A phenylalanine on a helix, set among mostly acidic loops and strands, marked the binding site on the target, a DUF7683 domain-containing protein from Pseudomonas. The binder was a nanobody (VHH). Nothing was measured: all structures and effects on binding were computed predictions.

Target sequence: MKHVIEVFDRQTEDLLLTVDVPASRRKALRALMNWQQPDDEFDGHDLSSEQVKVLEDWTGKSLLGANNVVQLVCTE

Starting nanobody: QVQLQESGGGLVQAGSSLRLACAATGSTDNILFMGWYRQAPGKQRGMVAIIDRRGSAVYADSVKGRFTISRDNAKNTVYLQMNSLKPEDTATYYCHALDSTRPKGRRDIIKYWGQGTQVTVSS

Folding the sequences together gives this model.
């Protein structure tokens, strides 16, 4: 199972960027998301600015932006 | 749309095995995850096992080591091998599929449920 960060333009809804969350971070990701149920990780999640900032640190990618919507999804 | 059809439930004695199957039909190309949930009378529906298209699986703690989920992608079918059954495993077992589509913009996550198959484990 793989978690992916998807960044969208808020106005056009175009997908701007896709970044994988490193598999080594899976335990930390559960803590960051505060998932309470085993199956929460399979839903899509809109991310707060605070959560996105942590993900920028883990991935080395710029994700925040005034016109960005950032979503975490599970694929595969 | 996706339709899910369960089979393989029944009444068995404790310690016995059962194998559930669930076939998915319809628009199955975007099914990411398939799995099994169960609901006993008076309880909430809970996850039993979920499997991705590559065969990687997650299990509820209560079934680890006794239940095995598997998936045949060519048949769009998921199986649950249930060994060492206990009376506590008595429940309606629901097939579940999680579909993902992207018409435009953010990904839509769509959940499908079967009608359920009864598993009853007598002591």
């Amino acid at each position: 199972m793989k978690h992916v960060i998807e960044v969208f333009d808020r106005q056009t809804e175009d997908l701007l960027l896709t970044v994988d969350v490193p598999a080594s971070r899976r335990k930390a990701l559960r803590a960051l998301m505060n998932w309470q149920q085993p199956d929460d990780e399979f839903d899509g999640h809109d991310l707060s600015s605070e959560q996105v900032k942590v993900l920028e640190d883990w991935t080395g990618k710029s994700l925040l932006g005034a016109n960005n919507v950032v979503q975490l999804v599970c694929t595969e | 749309q996706v339709q899910l059809q369960e089979s393989g439930g029944g009444l068995v004695q404790a310690g016995s095995s059962l194998r559930l199957a669930c076939a998915a039909t319809g628009s199955t190309d975007n099914i990411l995850f398939m799995g099994w949930y169960r609901q006993a009378p008076g309880k909430q529906r809970g996850m039993v096992a979920i499997i991705d298209r590559r065969g990687s699986a997650v299990y509820a703690d209560s079934v680890k080591g006794r239940f095995t989920i598997s998936r045949d992608n060519a048949k769009n079918t998921v199986y649950l091998q249930m060994n060492s059954l206990k009376p506590e495993d008595t429940a309606t077992y629901y097939c579940h599929a999680l579909d993902s589509t992207r018409p435009k913009g953010r990904r839509d996550i769509i959940k499908y449920w079967g009608q359920g198959t009864q598993v009853t484990v007598s002591s």

Residues were numbered sequentially along each chain, not by an antibody scheme. In the starting complex, target F42 lay against binder F33 in CDR1, I50 and V58 in CDR2, and L98 in CDR3. Binder F33, D52 and V58 met target M1, while framework residues Y37 and M47 contacted target D39. Salt bridges joined binder R54 to target E76, R102 and R107 to target E6, R106 to target D46, and K111 to target D43. Each trial was built on and compared with the working design, the best design up to that point.

In trial 1, V58R was a predicted loss for binding. The CDR2 valine had rested against target M1 and F42, and with arginine there the binder could not be placed reliably. A long, charged side chain probably suited this nonpolar patch poorly, despite the acidity of the wider site. The starting sequence remained the working design.

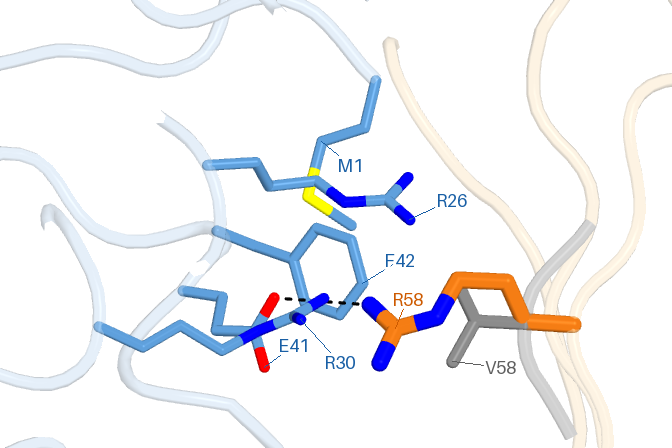
V58R beside target M1, E41 and F42, with the old side chain in gray, the new one in orange and target residues in blue. Only one of the repeated predictions is pictured each time, with dashes for its possible hydrogen bonds; the text follows the consensus of the predictions, so the two can differ.

In trial 2, R54N+P103I appeared to boost predicted binding greatly. In CDR2, the salt bridge from R54 to target E76 gave way to a glancing contact from N54, while neighbouring R53 gained a backbone-to-backbone hydrogen bond with E76. Binder F33 shifted its packing from target E76 to T75. Position 103 in CDR3 made no persistent target contact as either proline or isoleucine, so any effect there was presumably on loop shape. Neither replacement could be credited alone, and both entered the working design.

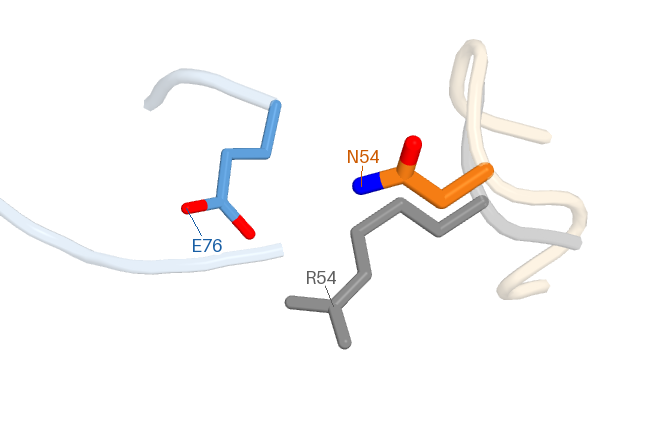
R54N beside target E76.

In trial 3, predicted affinity for the G105Y variant went down sharply. The CDR3 glycine had only grazed target F8 and E13, and the variant had no well-defined binding mode. The ring may have lacked room, or the loop may have needed backbone angles that glycine adopts most easily. G105 was kept.

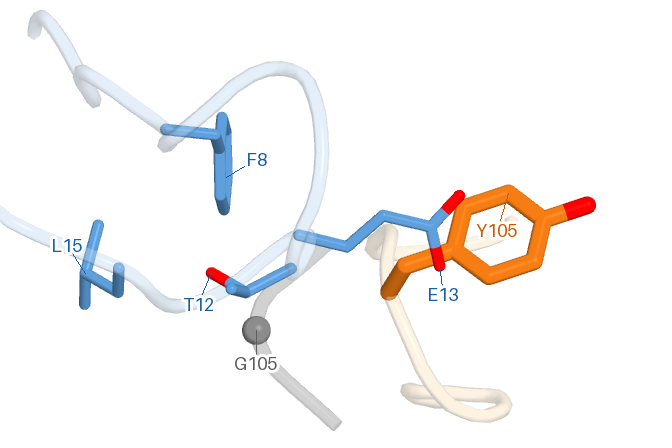
G105Y laid onto the earlier design's pose, near target F8, T12, E13 and L15.

Under R106L, in trial 4, modelled affinity for the target went down. The CDR3 arginine had packed against target F8 and paired with target D46. Leucine kept the F8 contact and added one with target E13, and binder F33 regained target E76, but the salt bridge was gone. The extra packing apparently did not make up for the charge pair, and the replacement was dropped.

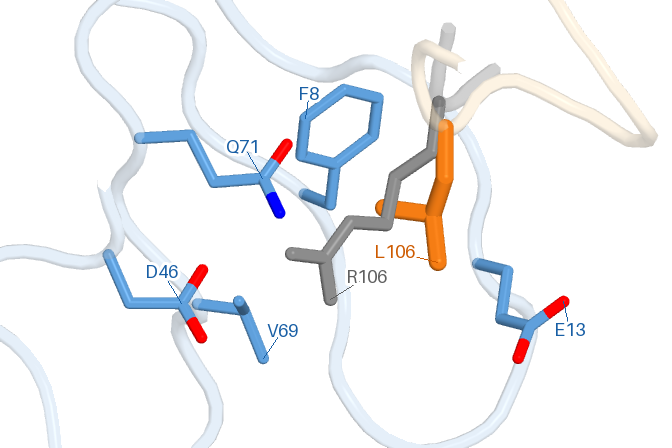
R106L among target F8, E13, D46, V69 and Q71.

In trial 5, the binder with V58S was predicted to underperform the working design by a wide margin. Valine's packing on target M1 and F42 gave way to an uncertain complex. Since small, polar serine and large, charged arginine both fared worse, this position seemed to call for a compact hydrophobic side chain. Valine stayed.

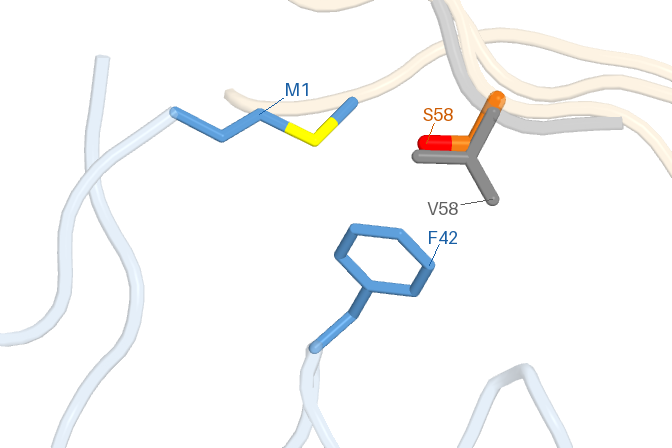
V58S laid onto the earlier design's pose, beside target M1 and F42.

In trial 6, I50Y+K111Y was a large loss for computed binding. I50 in CDR2 had lain against target F42, and K111 in CDR3 had formed a salt bridge with target D43. No dependable arrangement emerged with the tyrosines. Crowding at F42, removal of the charge, or both could have been responsible, and the pair was discarded.

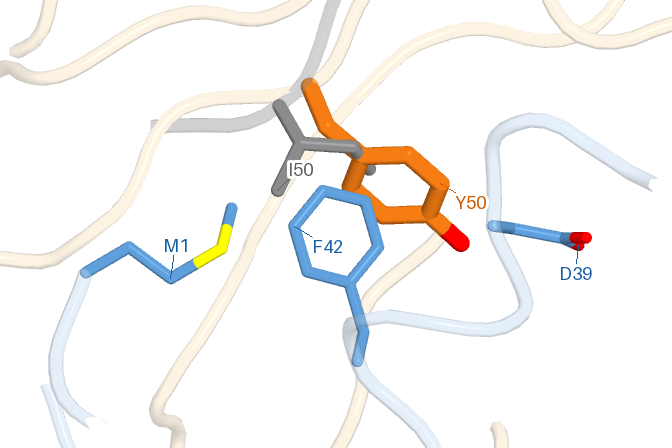
I50Y near target M1, D39 and F42.

In trial 7, A57G appeared to compromise predicted binding severely. The CDR2 alanine had merely brushed target M1, and glycine made no lasting contact. Elsewhere, binder R53 lost its backbone hydrogen bond with target E76, and binder F33 moved from target T75 back to E76. Alanine's own contact was too slight to explain the result; glycine may instead have loosened CDR2. A57 was retained.

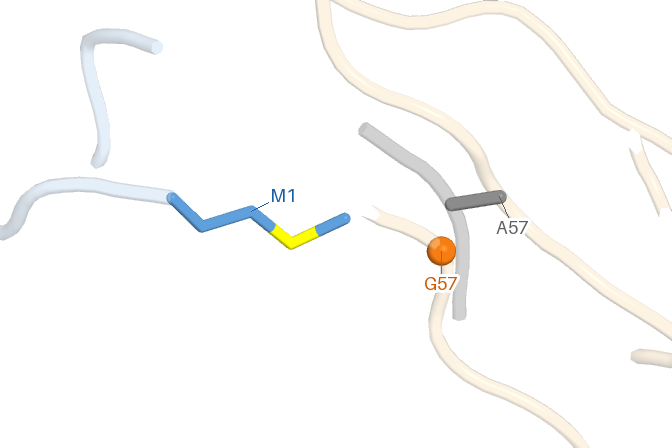
A57G beside target M1.

In trial 8, predicted affinity for the L32H+F33H variant went down. In CDR1, position 32 stayed at the fringe of target T75 and E76. H33 kept the phenylalanine's packing on target M1, F42 and C74, exchanged T75 for E76, and hydrogen-bonded to the E76 backbone. Binder R107 gained a backbone hydrogen bond to target Q71, while R53 lost its own to target E76. A more polar ring may have been a poorer partner for the hydrophobic patch, although the replacements were not separated. Neither was carried forward.

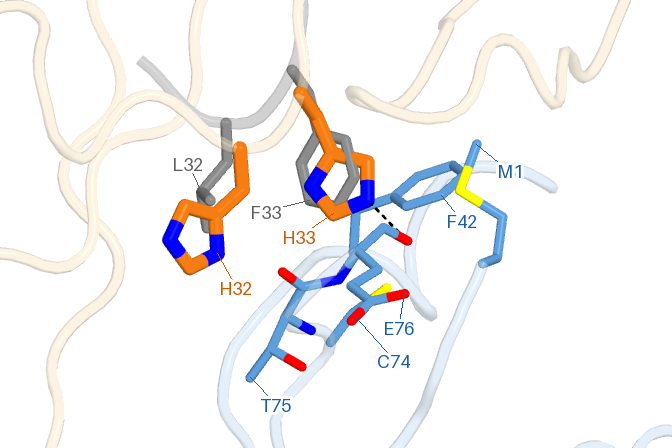
L32H+F33H near target M1, F42, C74, T75 and E76.

Under L32E, in trial 9, computed affinity fell. Leucine had made only marginal contact with target C74, T75 and E76, whereas glutamate hydrogen-bonded to T75 and packed on E76. Binder R53 traded its backbone bond with E76 for packing and a salt bridge. However, binder E32 and D52 both now sat close to the negative charge of E76, and repulsion plausibly outweighed the new contacts. Leucine was kept.

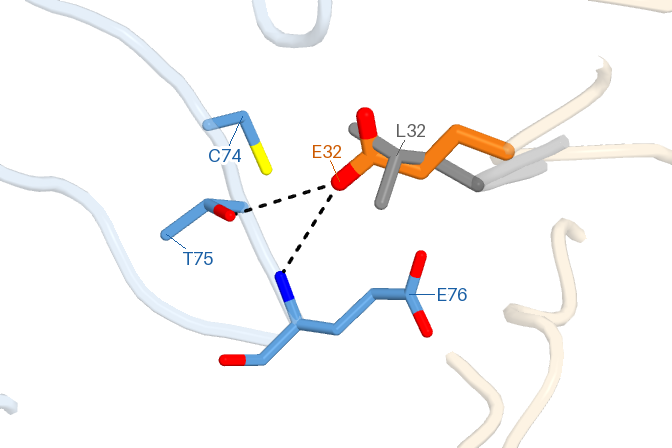
L32E beside target C74, T75 and E76.

In trial 10, the binder with R106D fell far short of the working design in predicted binding. Arginine had engaged target F8 and D46, but the aspartate variant could not be positioned with confidence. The series suggested that charge mattered here: positive arginine did best, neutral leucine worse, and aspartate, which would be expected to repel D46, much worse. R106 remained.

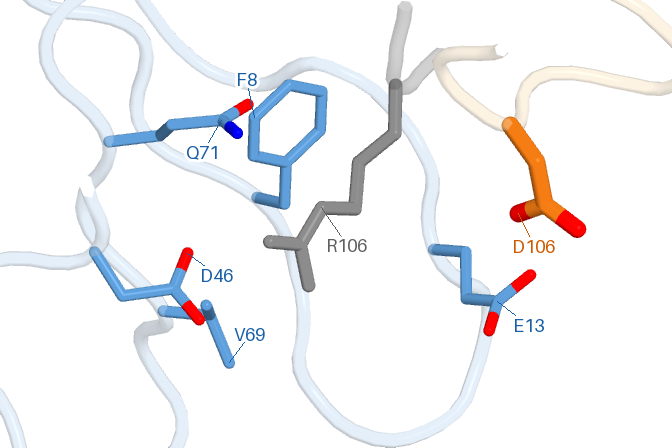
R106D laid onto the earlier design's pose, among target F8, E13, D46, V69 and Q71.

In trial 11, R107Y was a large predicted loss for binding. This CDR3 arginine had combined a salt bridge to target E6 with packing on target V73, both on strands. With tyrosine, the binder's placement was unresolved. A neutral, rigid ring probably could not stand in for a flexible chain with a charged tip, and the replacement was rejected.

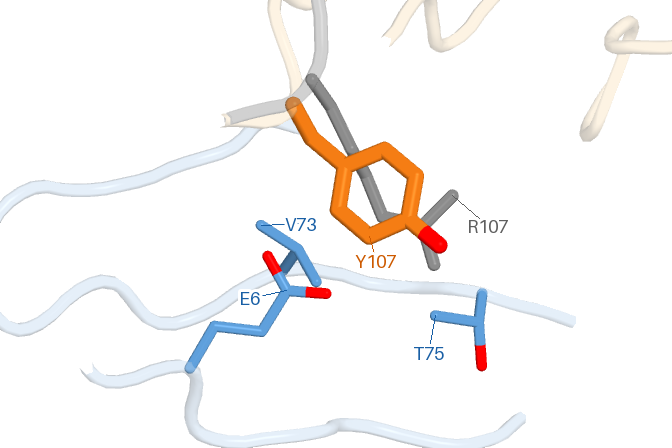
R107Y near target E6, V73 and T75.

In trial 12, K111L appeared to weaken modelled binding greatly. Lysine had paired with target D43, and the leucine variant yielded no trustworthy complex. Unlike trial 6, this trial isolated position 111, and both results fitted a need for positive charge opposite D43. The lysine stayed.

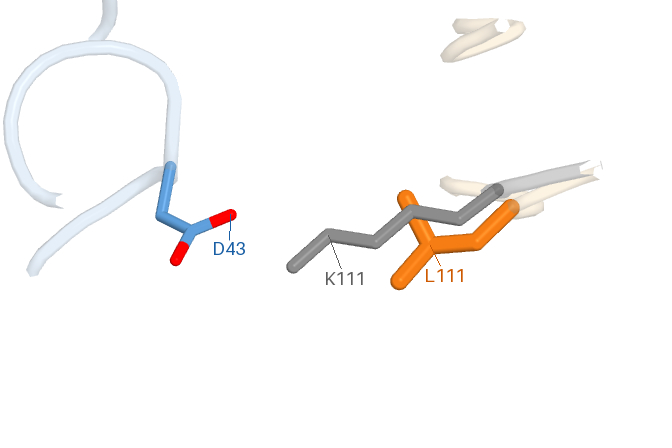
K111L laid onto the earlier design's pose, beside target D43.

In trial 13, predicted affinity for the G105S variant dropped steeply. Glycine had sat lightly against target F8 and E13, and even serine left the binding mode undetermined. Because a small side chain was also poorly tolerated, tyrosine's bulk seemed an incomplete explanation for trial 3. A glycine-specific backbone conformation or very tight clearance was more likely, and glycine was again kept.

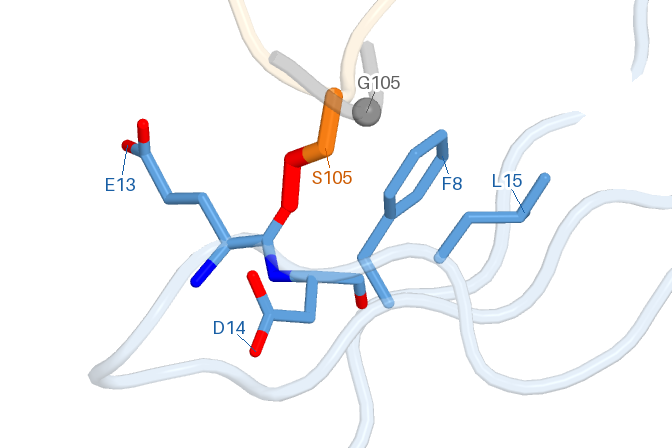
G105S near target F8, E13, D14 and L15.

Under D52E, in trial 14, expected affinity went down markedly. The CDR2 aspartate had hydrogen-bonded to the backbone of target M1 and packed against M1 and E76, where the ends of the target sequence met. The glutamate variant had no reliable placement. As the charge was unchanged, the extra methylene presumably spoiled a close geometric fit. D52 was retained.

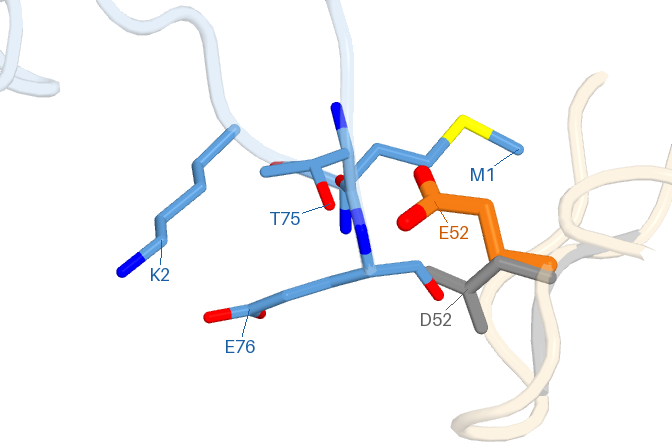
D52E laid onto the earlier design's pose, near target M1, K2, T75 and E76.

In trial 15, the binder with K104P was predicted to outbind the working design. The CDR3 lysine had hydrogen-bonded to the backbone of target T12, whereas proline rested on target E13. Binder R102 gained packing on target F8 and L15, and binder L32 on target T75. Against this, binder F33 left target T75, R106 left target F8, and R53 lost its backbone bond with target E76. Proline may have held CDR3 in a shape that fitted the surface around E13 more closely. K104P joined the working design.

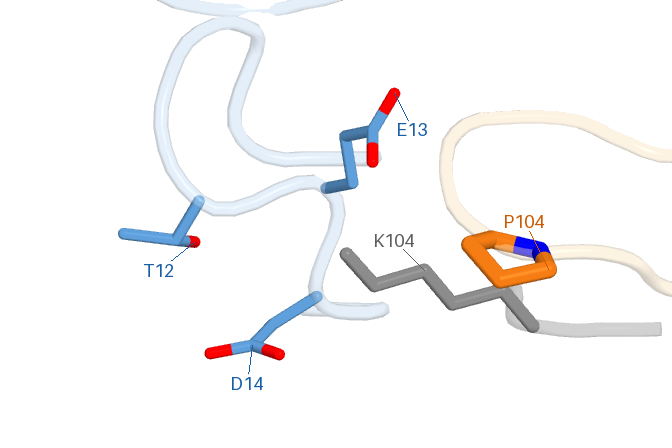
K104P beside target T12, E13 and D14.

In trial 16, F33H+G105D was a large loss for predicted binding. F33 had packed on target M1, F42, C74 and E76, and G105 by now shared a backbone-to-backbone hydrogen bond with target E13. The variant gave no convincing complex. Aspartate both removed the glycine and would have brought negative charge near E13, which fitted the earlier losses at position 105, but histidine may also have contributed. Both replacements were set aside.

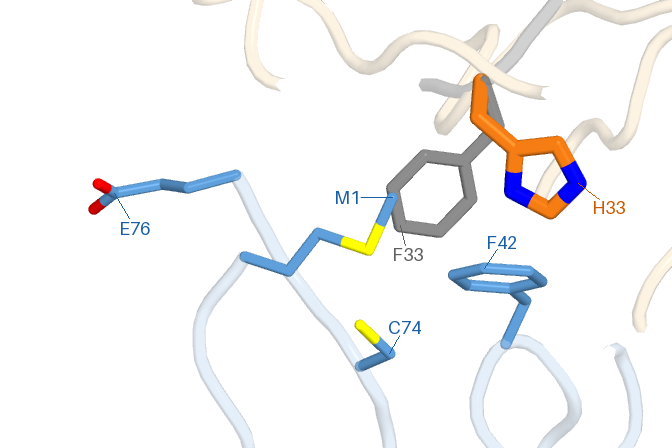
F33H laid onto the earlier design's pose, near target M1, F42, C74 and E76.

In trial 17, D108K appeared to improve computed binding. Neither aspartate nor lysine at this CDR3 position held a steady contact with the target, so the contacts did not explain the gain. Reversing the charge may have increased long-range attraction to the acidic site or altered the loop's conformation. The replacement was carried forward.

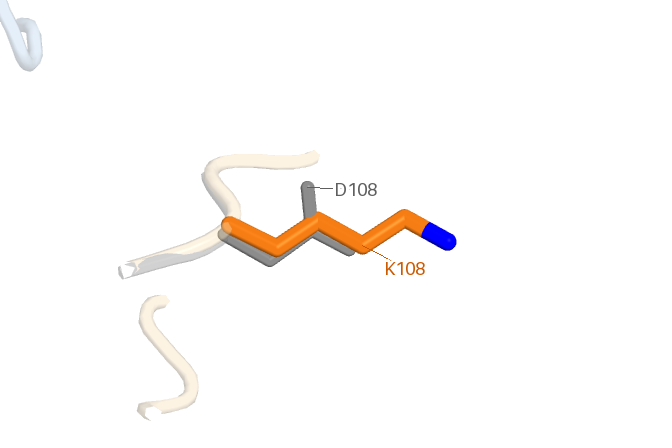
D108K, with no target residue close enough to be drawn.

The best design overall carried R54N+P103I+K104P+D108K. Its predicted binding was far better than that of the starting nanobody, and its interface was modelled with confidence.

Final nanobody: QVQLQESGGGLVQAGSSLRLACAATGSTDNILFMGWYRQAPGKQRGMVAIIDRNGSAVYADSVKGRFTISRDNAKNTVYLQMNSLKPEDTATYYCHALDSTRIPGRRKIIKYWGQGTQVTVSS

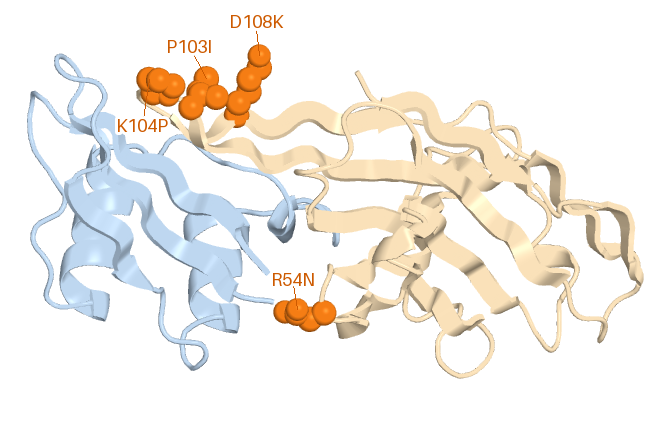
The whole final complex, with the target in pale blue, the binder in pale orange and side chains that differ from the start as orange spheres.

Taken together, the predictions favored a hydrophobic cradle for target F42, formed by binder F33, I50, V58 and L98. Valine was preferred to polar or charged residues at position 58. Histidine at 33 and tyrosine at 50 appeared only in losing pairs, and L98 was never varied. The predictions also favored positive side chains facing the target's acids: binder R102 and R107 at E6, R106 at D46, and K111 at D43. Every replacement tried at 106, 107 or 111 fared worse, whereas the salt bridge from binder R54 was dispensable, at least alongside P103I. R102 went untested, as did the hydrogen bond from binder Y37 to target D39.

Loop shape seemed to matter as well. The favored binder had proline at 104 and glycine at 105 against target E13, a short aspartate at 52, alanine rather than glycine at 57, and lysine rather than aspartate at the noncontacting position 108. The predictions argued against adding a side chain at 105, making the F42 cradle more polar, trading CDR3 salt bridges for packing, or placing new negative charge near target D46 or E76.